# Reading a nanobody interface, mutant by mutant

How does a binder cover oily side chains while also satisfying the charges and backbone groups around them? That is the problem at this site on phosphoribosylpyrophosphate synthetase from Bacteroidota, where helix, strand and loop residues meet. All structures and outcomes here come from computation, not measurement.

Target sequence: MEKTNMDSLVTVLAAVEKLGFQSQFEVNGKNLVSLKTDQHFLSTEVKIAHYYRFEGESSPDDSSIMYAIECNTGEKGTLIDGYGPSANLETANFITTVNSIKK

Starting nanobody: EVQLVESGGGVVQPGGSLRLSCAASGSISSFLNMYWYRQAAGIERELIATINDDGGAKYVDSVKGRFTISRDNSENTMYLQMNSLRAEDTGLYYCAANRFLEYELENYWGQGTLVTVSS

Predicted starting complex, target first:
């Protein structure tokens, strides 16, 4: 059993930051909150451009997921969460309520 | 395009059990997460349980120990086993799922199945 694959996360984070996803987001209640700008976004105001899954080396409980998110204002950033039993339920709820962009 | 259809709802006495099913019209193996939500009258829809593609599950405190989420990819069906049901569990139960297809998040929702817990 090995620890979480941090090298892959760090590498992917650096890559998406070069693509302009430089804000860091967190979910608070029903809102995505930018730690950079302190702006709040509803799930209808964002799209998920990419996701990246990182396997926990010691168990699936250590897995994480990163979402690359673009807000309707043009702000781009990342949201990192646990995956599966370590997932944050507010974050899970935010993601399931993001509308598909193919209307 | 995948459709989700819930079944198994009904009327049950407090302390009783029900098993809900969420049948997909296509393969669920491509879904990252699947979810159960419930909605009581006059209240916003509440996420109560989630299960990922590895079978890892998480529950809100109000159902932990009483409800069990599971998924069976060979049957393209997710389940919610509900035990020790209470009046406050009454509501419309929805399944939901997500996946990425060609860089786009796809969220799918069922239409709901009604659970009534009454004495």
């Amino acid at each position: 059993m090995e620890k979480t694959n941090m090298d892959s996360l760090v590498t992917v984070l650096a890559a998406v930051e070069k693509l302009g996803f430089q804000s860091q987001f967190e979910v608070n209640g029903k809102n995505l909150v930018s730690l950079k700008t302190d702006q709040h976004f509803l799930s209808t105001e964002v799209k998920i451009a990419h996701y990246y899954r990182f396997e926990g080396e010691s168990s699936p409980d250590d897995s994480s997921i990163m979402y690359a998110i673009e807000c309707n204002t043009g702000e781009k950033g990342t949201l990192i969460d646990g995956y599966g039993p370590s997932a944050n339920l507010e974050t899970a709820n935010f993601i399931t309520t993001v509308n598909s962009i193919k209307k | 395009e995948v459709q989700l259809v819930e079944s198994g709802g009904g009327v049950v006495q407090p302390g009783g059990s029900l098993r809900l099913s969420c049948a997909a019209s296509g393969s669920i193996s491509s879904f990252l997460n699947m979810y159960w939500y419930r909605q009581a009258a006059g209240i916003e829809r509440e996420l109560i349980a989630t299960i990922n593609d590895d079978g890892g599950a998480k529950y809100v405190d109000s159902v932990k120990g009483r409800f069990t989420i599971s998924r069976d990819n060979s049957e393209n069906t997710m389940y919610l086993q509900m035990n020790s049901l209470r009046a406050e569990d009454t509501g419309l139960y929805y399944c939901a799922a997500n996946r990425f297809l060609e860089y786009e998040l796809e969220n799918y929702w069922g239409q709901g199945t009604l659970v009534t817990v009454s004495s």

Residues are numbered sequentially along each chain, not by an antibody scheme. Every substitution is in the nanobody, whose binding loops are called CDRs. Each mutant is compared with the parent, the best design so far.

## 1. N107V

N107 in CDR3 rests on target T96 and hydrogen-bonds to the backbone of target I95, T96 and V98. Would dropping N107V from the panel mean missing a better binder?

Result: No, predicted binding declines. The mutant has no reliable pose, but valine's inability to make side-chain hydrogen bonds is a likely cause.

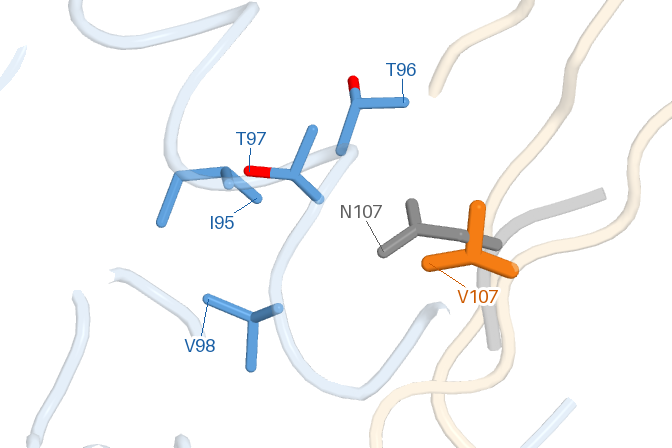
N107V near target I95, T96 and V98, with the old side chain gray, the new one orange and target residues blue. Only one of the repeated predictions is pictured each time, with dashes for its possible hydrogen bonds; the text counts only contacts that most of the models share.

## 2. N107D

Aspartate resembles N107 in shape but brings a charge to the same target backbone. Is binding diminished in N107D?

Result: Yes, it is predicted to weaken, again without a dependable pose. Aspartate lacks asparagine's hydrogen-bond donor, which the backbone carbonyls probably need.

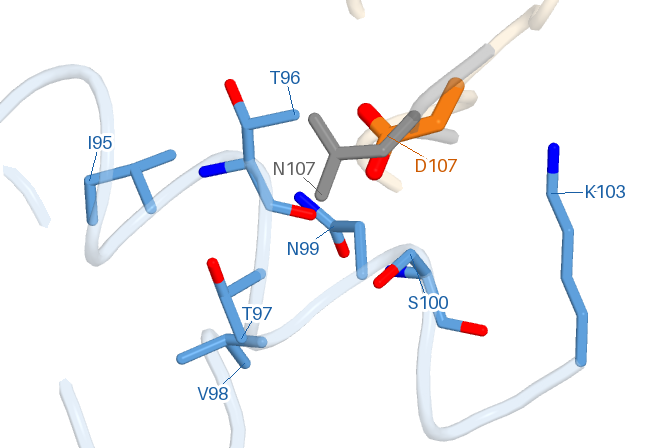
N107D beside target residues I95 through S100 and K103.

## 3. L105F

L105 in CDR3 lies against target I48 and V98. Is L105F likely to harm binding?

Result: No, it is predicted to help, and this mutant becomes the parent. F105 touches target I48 and I95, while nanobody F100 gains contact with target A49. The larger ring may fill this hydrophobic patch more completely.

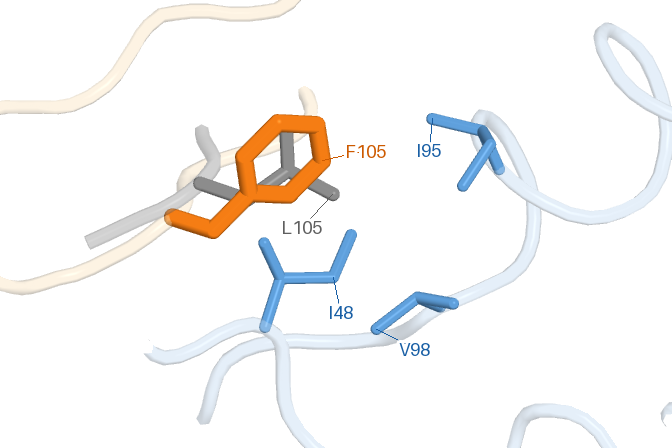
L105F among target I48, I95 and V98.

## 4. D54R and N107T

D54 in CDR2 sits near target E55, another negative charge, while N107 bonds to the target backbone around T96. Would discarding D54R with N107T mean missing a better binder?

Result: Yes, the pair improves predicted binding, and both carry forward. R54 forms a salt bridge with target E55, and T107 keeps the packing and backbone hydrogen bond at target T96. Turning repulsion into attraction plausibly helps, but neither substitution is tested alone.

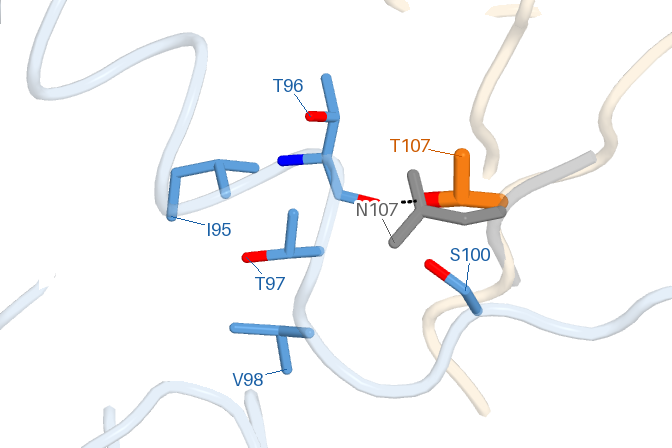
N107T beside target I95, T96, V98 and S100.

## 5. T107V

T107 touches target T96 and bonds to its backbone. Is binding diminished in T107V?

Result: Yes, computed binding weakens. Valine still touches target T96, but the hydrogen bond is gone. Because the two side chains are similar in size and shape, the comparison points to threonine's hydroxyl.

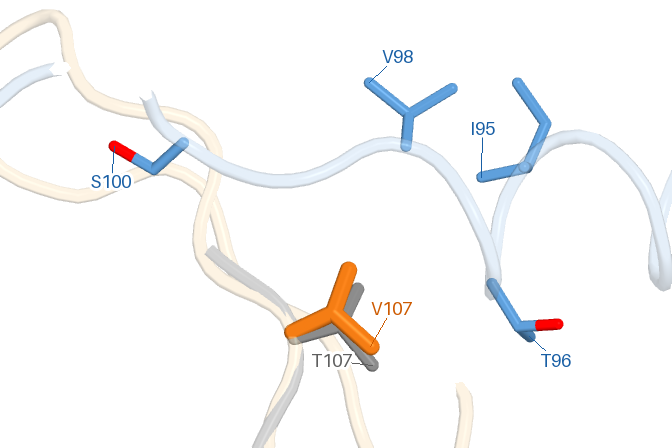
T107V near target I95, T96, V98 and S100.

## 6. N52V

N52 in CDR2 leans on target Y83. Is N52V likely to be harmful?

Result: Yes, the prediction is unfavorable. V52 touches target Y83 and G84, and new contacts appear elsewhere with target I101 and K103. These gains leave the decline unexplained.

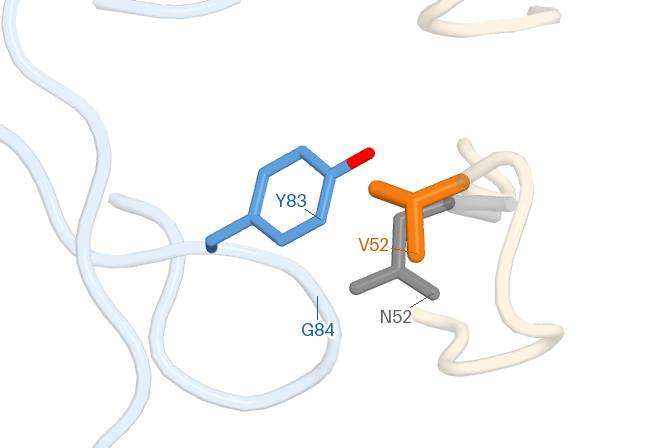
N52V beside target Y83 and G84.

## 7. D53Y

D53 in CDR2 forms a salt bridge with target R53 and a hydrogen bond with target Y83. Would setting D53Y aside cost us a better binder?

Result: No, predicted binding falls sharply. Y53 lies against target R53, E55 and I65, but makes neither polar interaction. Added packing apparently cannot replace them.

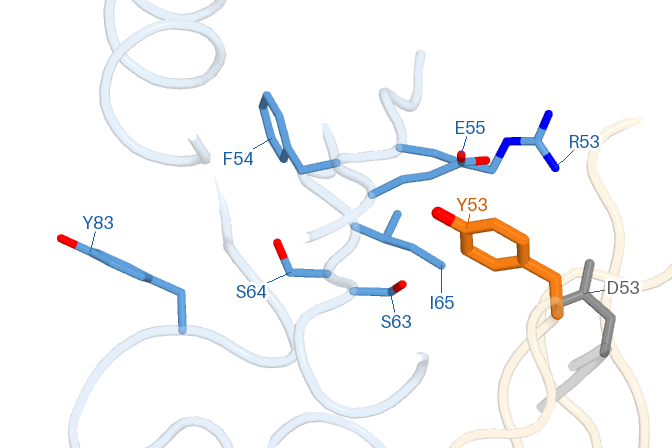
D53Y among target R53, E55, I65 and Y83.

## 8. D53L

The parent retains D53, paired with target R53 and Y83. Is binding diminished in D53L, whose side chain is closer to aspartate in size?

Result: Yes, greatly, in the prediction. No trustworthy pose emerges, but taken with D53Y, this suggests that lost polar chemistry matters more than bulk.

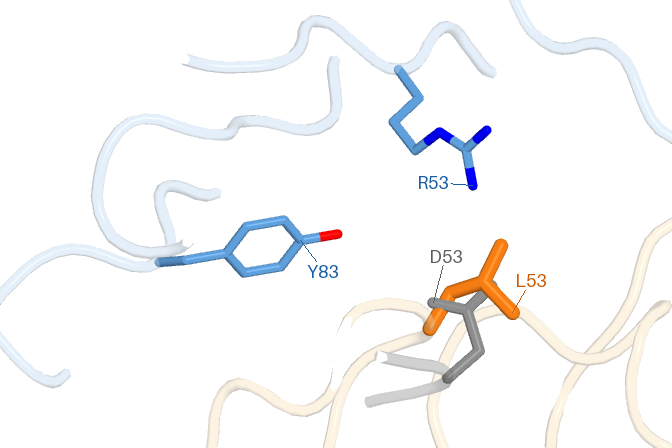
D53L near target R53 and Y83.

## 9. F100V

F100 in CDR3 covers target strand residues A49 and Y51. Is F100V likely to harm binding?

Result: Yes, it is expected to. V100 still reaches target Y51 but loses A49, probably because it is too short to span the strand surface.

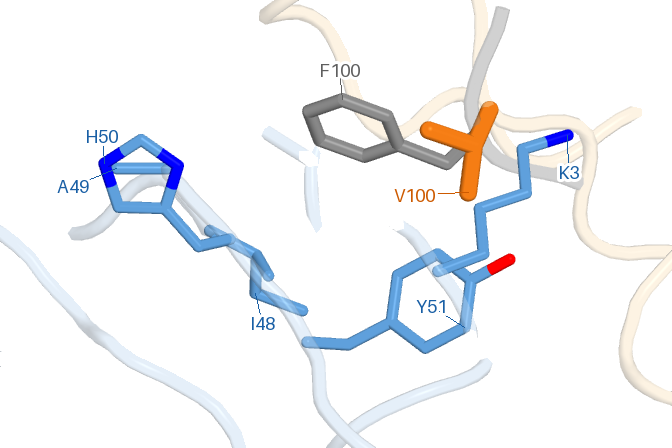
F100V beside target I48, A49, H50 and Y51.

## 10. Y103G

Y103 in CDR3 touches target H50 in the starting design but has no lasting target contact in the parent. Would dropping Y103G mean missing a better binder?

Result: Yes, keep it; modelled binding improves, making this the new parent. G103 only grazes target K47, while nanobody Y108 gains contact with target I101. Glycine may let the loop settle more favorably.

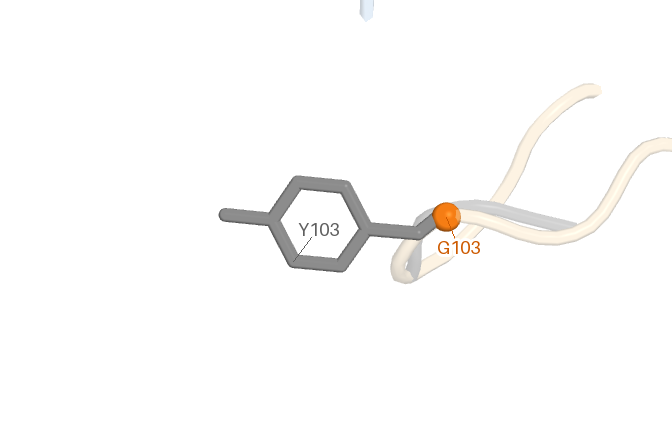
Y103G, with no target residue close enough to be drawn.

## 11. N52D

N52 now rests against target Y83 and G84. Is binding diminished in N52D?

Result: Yes, by prediction. D52 keeps both contacts, while nanobody R54 gains a hydrogen bond to target S63 and nanobody L32 loses target I65. The contacts give no clear cause, though partly burying a charge could be costly.

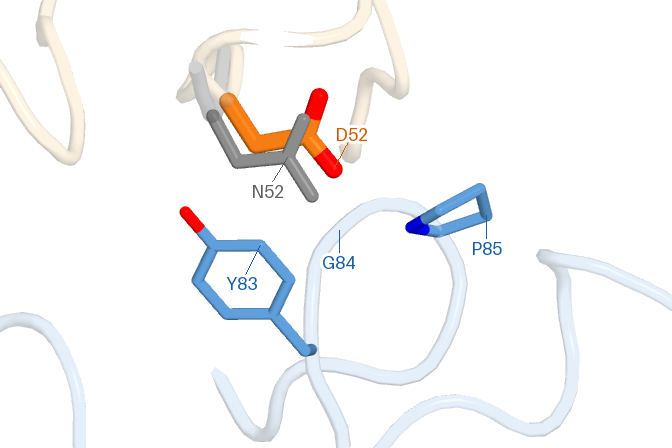
N52D near target Y83, G84 and P85.

## 12. A57E and F100Y

A57 in CDR2 brushes target G84 and P85, and F100 covers target A49, H50 and Y51. Is A57E with F100Y likely to be harmful?

Result: Yes, computed binding declines. E57 stays peripheral, and Y100 keeps the ring's contacts while adding a hydrogen bond to the backbone of target A49. Nanobody N52 loses target G84. Either substitution could be responsible, and an extra hydrogen bond is no guarantee of improvement.

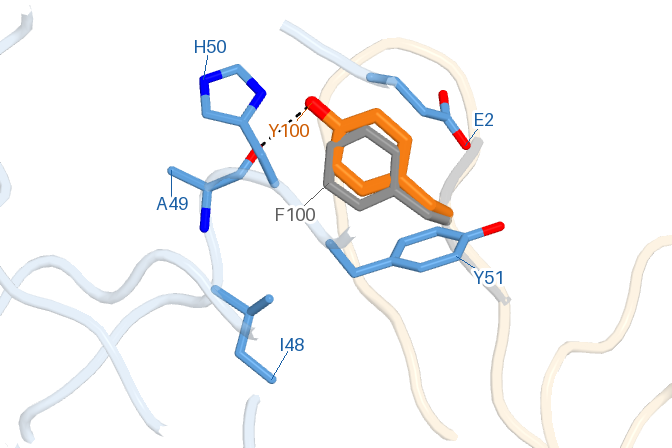
F100Y beside target I48, A49, H50 and Y51.

## 13. D53E

D53 still pairs with target R53 and Y83. Would leaving out D53E mean missing a better binder?

Result: No, predicted binding is about the same, so the parent stays. E53 preserves both the salt bridge and the hydrogen bond. The carboxylate seems to matter more than its exact reach.

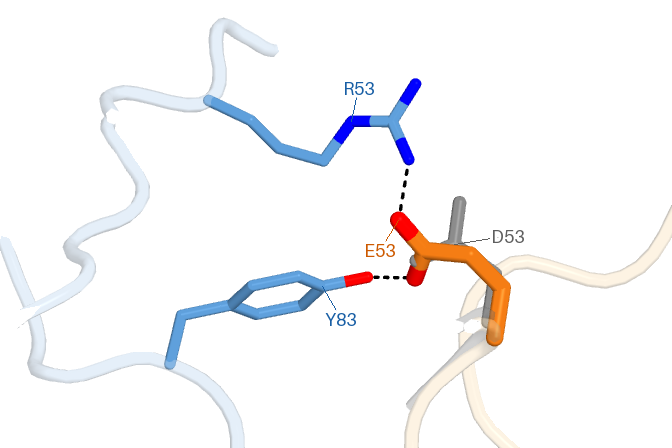
D53E with target R53 and Y83.

## 14. N98F and Y108F

In CDR3, N98 just reaches target I95, and Y108 rests on target I101. Is binding diminished by N98F with Y108F?

Result: Yes, the predicted loss is large. F98 presses against target I48 and I95, but F108 has no stable contact, and nanobody L32 loses target I65 and Y83. The new ring may displace its neighbors, or the missing hydroxyl may matter; this mutant cannot separate the two.

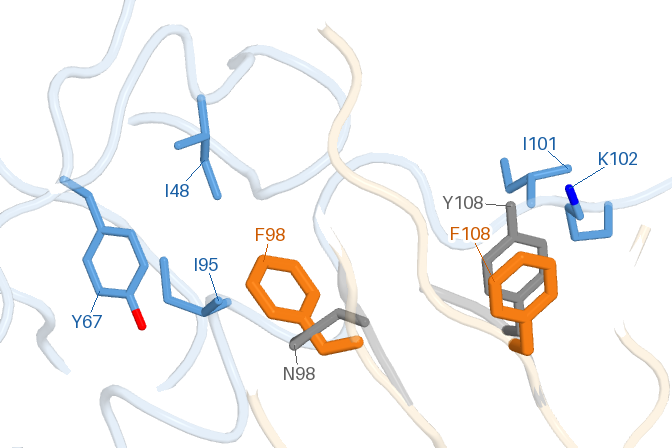
N98F and Y108F with target I48, Y67, I95, I101 and K102.

## 15. L32Y and N52G

L32 in CDR1 nestles against target Y51, I65 and Y83, and N52 meets target Y83 and G84. Is L32Y with N52G likely to harm binding?

Result: Yes, severe harm is predicted. Y32 makes a backbone hydrogen bond with target Y83 but packs only against target Y51, and G52 hardly reaches target Y83. Looser packing is a plausible cause, though each substitution's share is unknown.

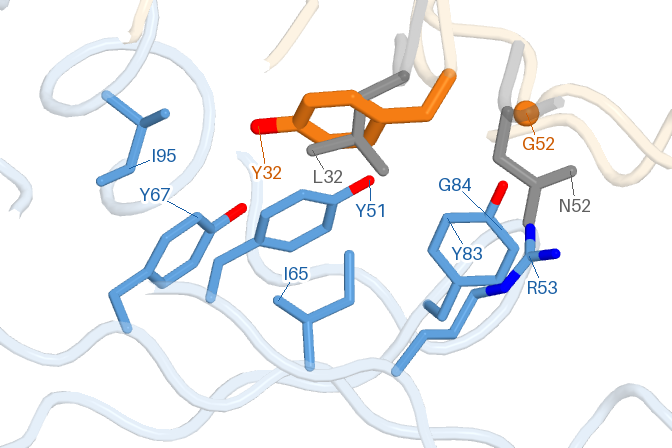
L32Y and N52G among target Y51, I65, Y83 and G84.

## 16. T107L

T107 bonds to the backbone of target T96, and its own backbone now pairs with target N99 and I101. Would dropping T107L lose us a better binder?

Result: No, modelled binding drops steeply, and the pose is uncertain. Like valine, leucine lacks a side-chain donor, and its extra bulk may also disturb the backbone pairing.

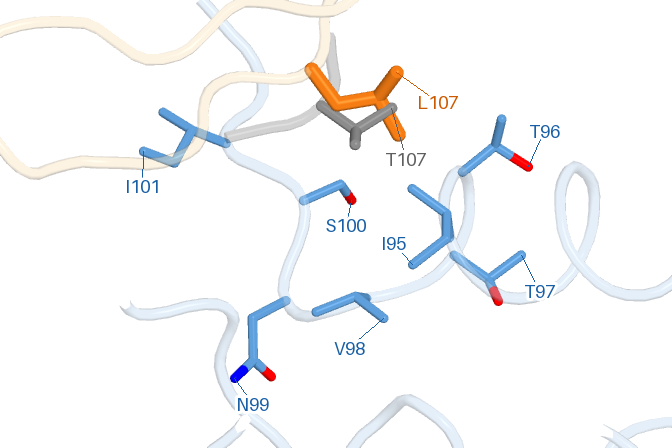
T107L along target residues I95 through I101.

## 17. F105I

F105 contacts target I48 and I95 and makes a backbone hydrogen bond with target N99. Is binding diminished in F105I?

Result: Yes, it is predicted to be much weaker. I105 touches target I48 and V98, as leucine does, and loses the interactions with target I95 and N99. Hydrophobicity alone seems insufficient without the ring's size and shape.

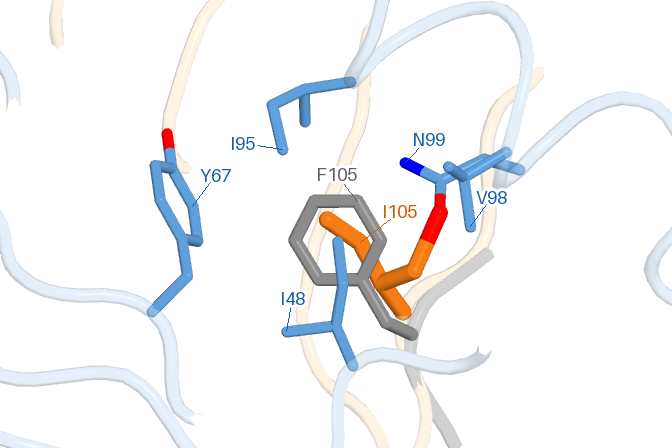
F105I among target I48, I95, V98 and N99.

## What this target wants

The best design carries D54R, Y103G, L105F and N107T. Its predicted binding is far better than that of the starting nanobody, with moderate confidence in the modelled interface.

Final nanobody: EVQLVESGGGVVQPGGSLRLSCAASGSISSFLNMYWYRQAAGIERELIATINDRGGAKYVDSVKGRFTISRDNSENTMYLQMNSLRAEDTGLYYCAANRFLEGEFETYWGQGTLVTVSS

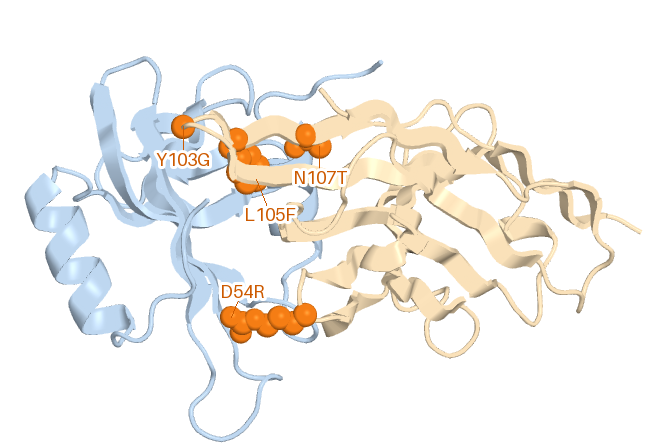
The final complex, with the target pale blue, the nanobody pale orange and side chains that differ from the start as orange spheres.

In CDR3, the predictions favor phenylalanine at 105, against target I48 and I95, and at 100, across target A49 to Y51. Position 107 suits a compact hydrogen-bond donor facing the backbone of target T96. At 103, glycine is preferred to tyrosine.

In CDR2, they favor aspartate or glutamate at 53 for target R53 and Y83, and asparagine at 52. Arginine at 54 complements target E55, though its benefit is seen only together with N107T. Leucine at 32 and tyrosine at 108 are sensible to keep, with the caveat that each is changed only in a pair. Nanobody Y35, Y37, L47, K58 and V60 cover the target helix but remain untested.

The predictions argue against removing the acid at 53, replacing the rings at 100 or 105 with aliphatic side chains, and placing a nonpolar or acidic residue at 52 or 107.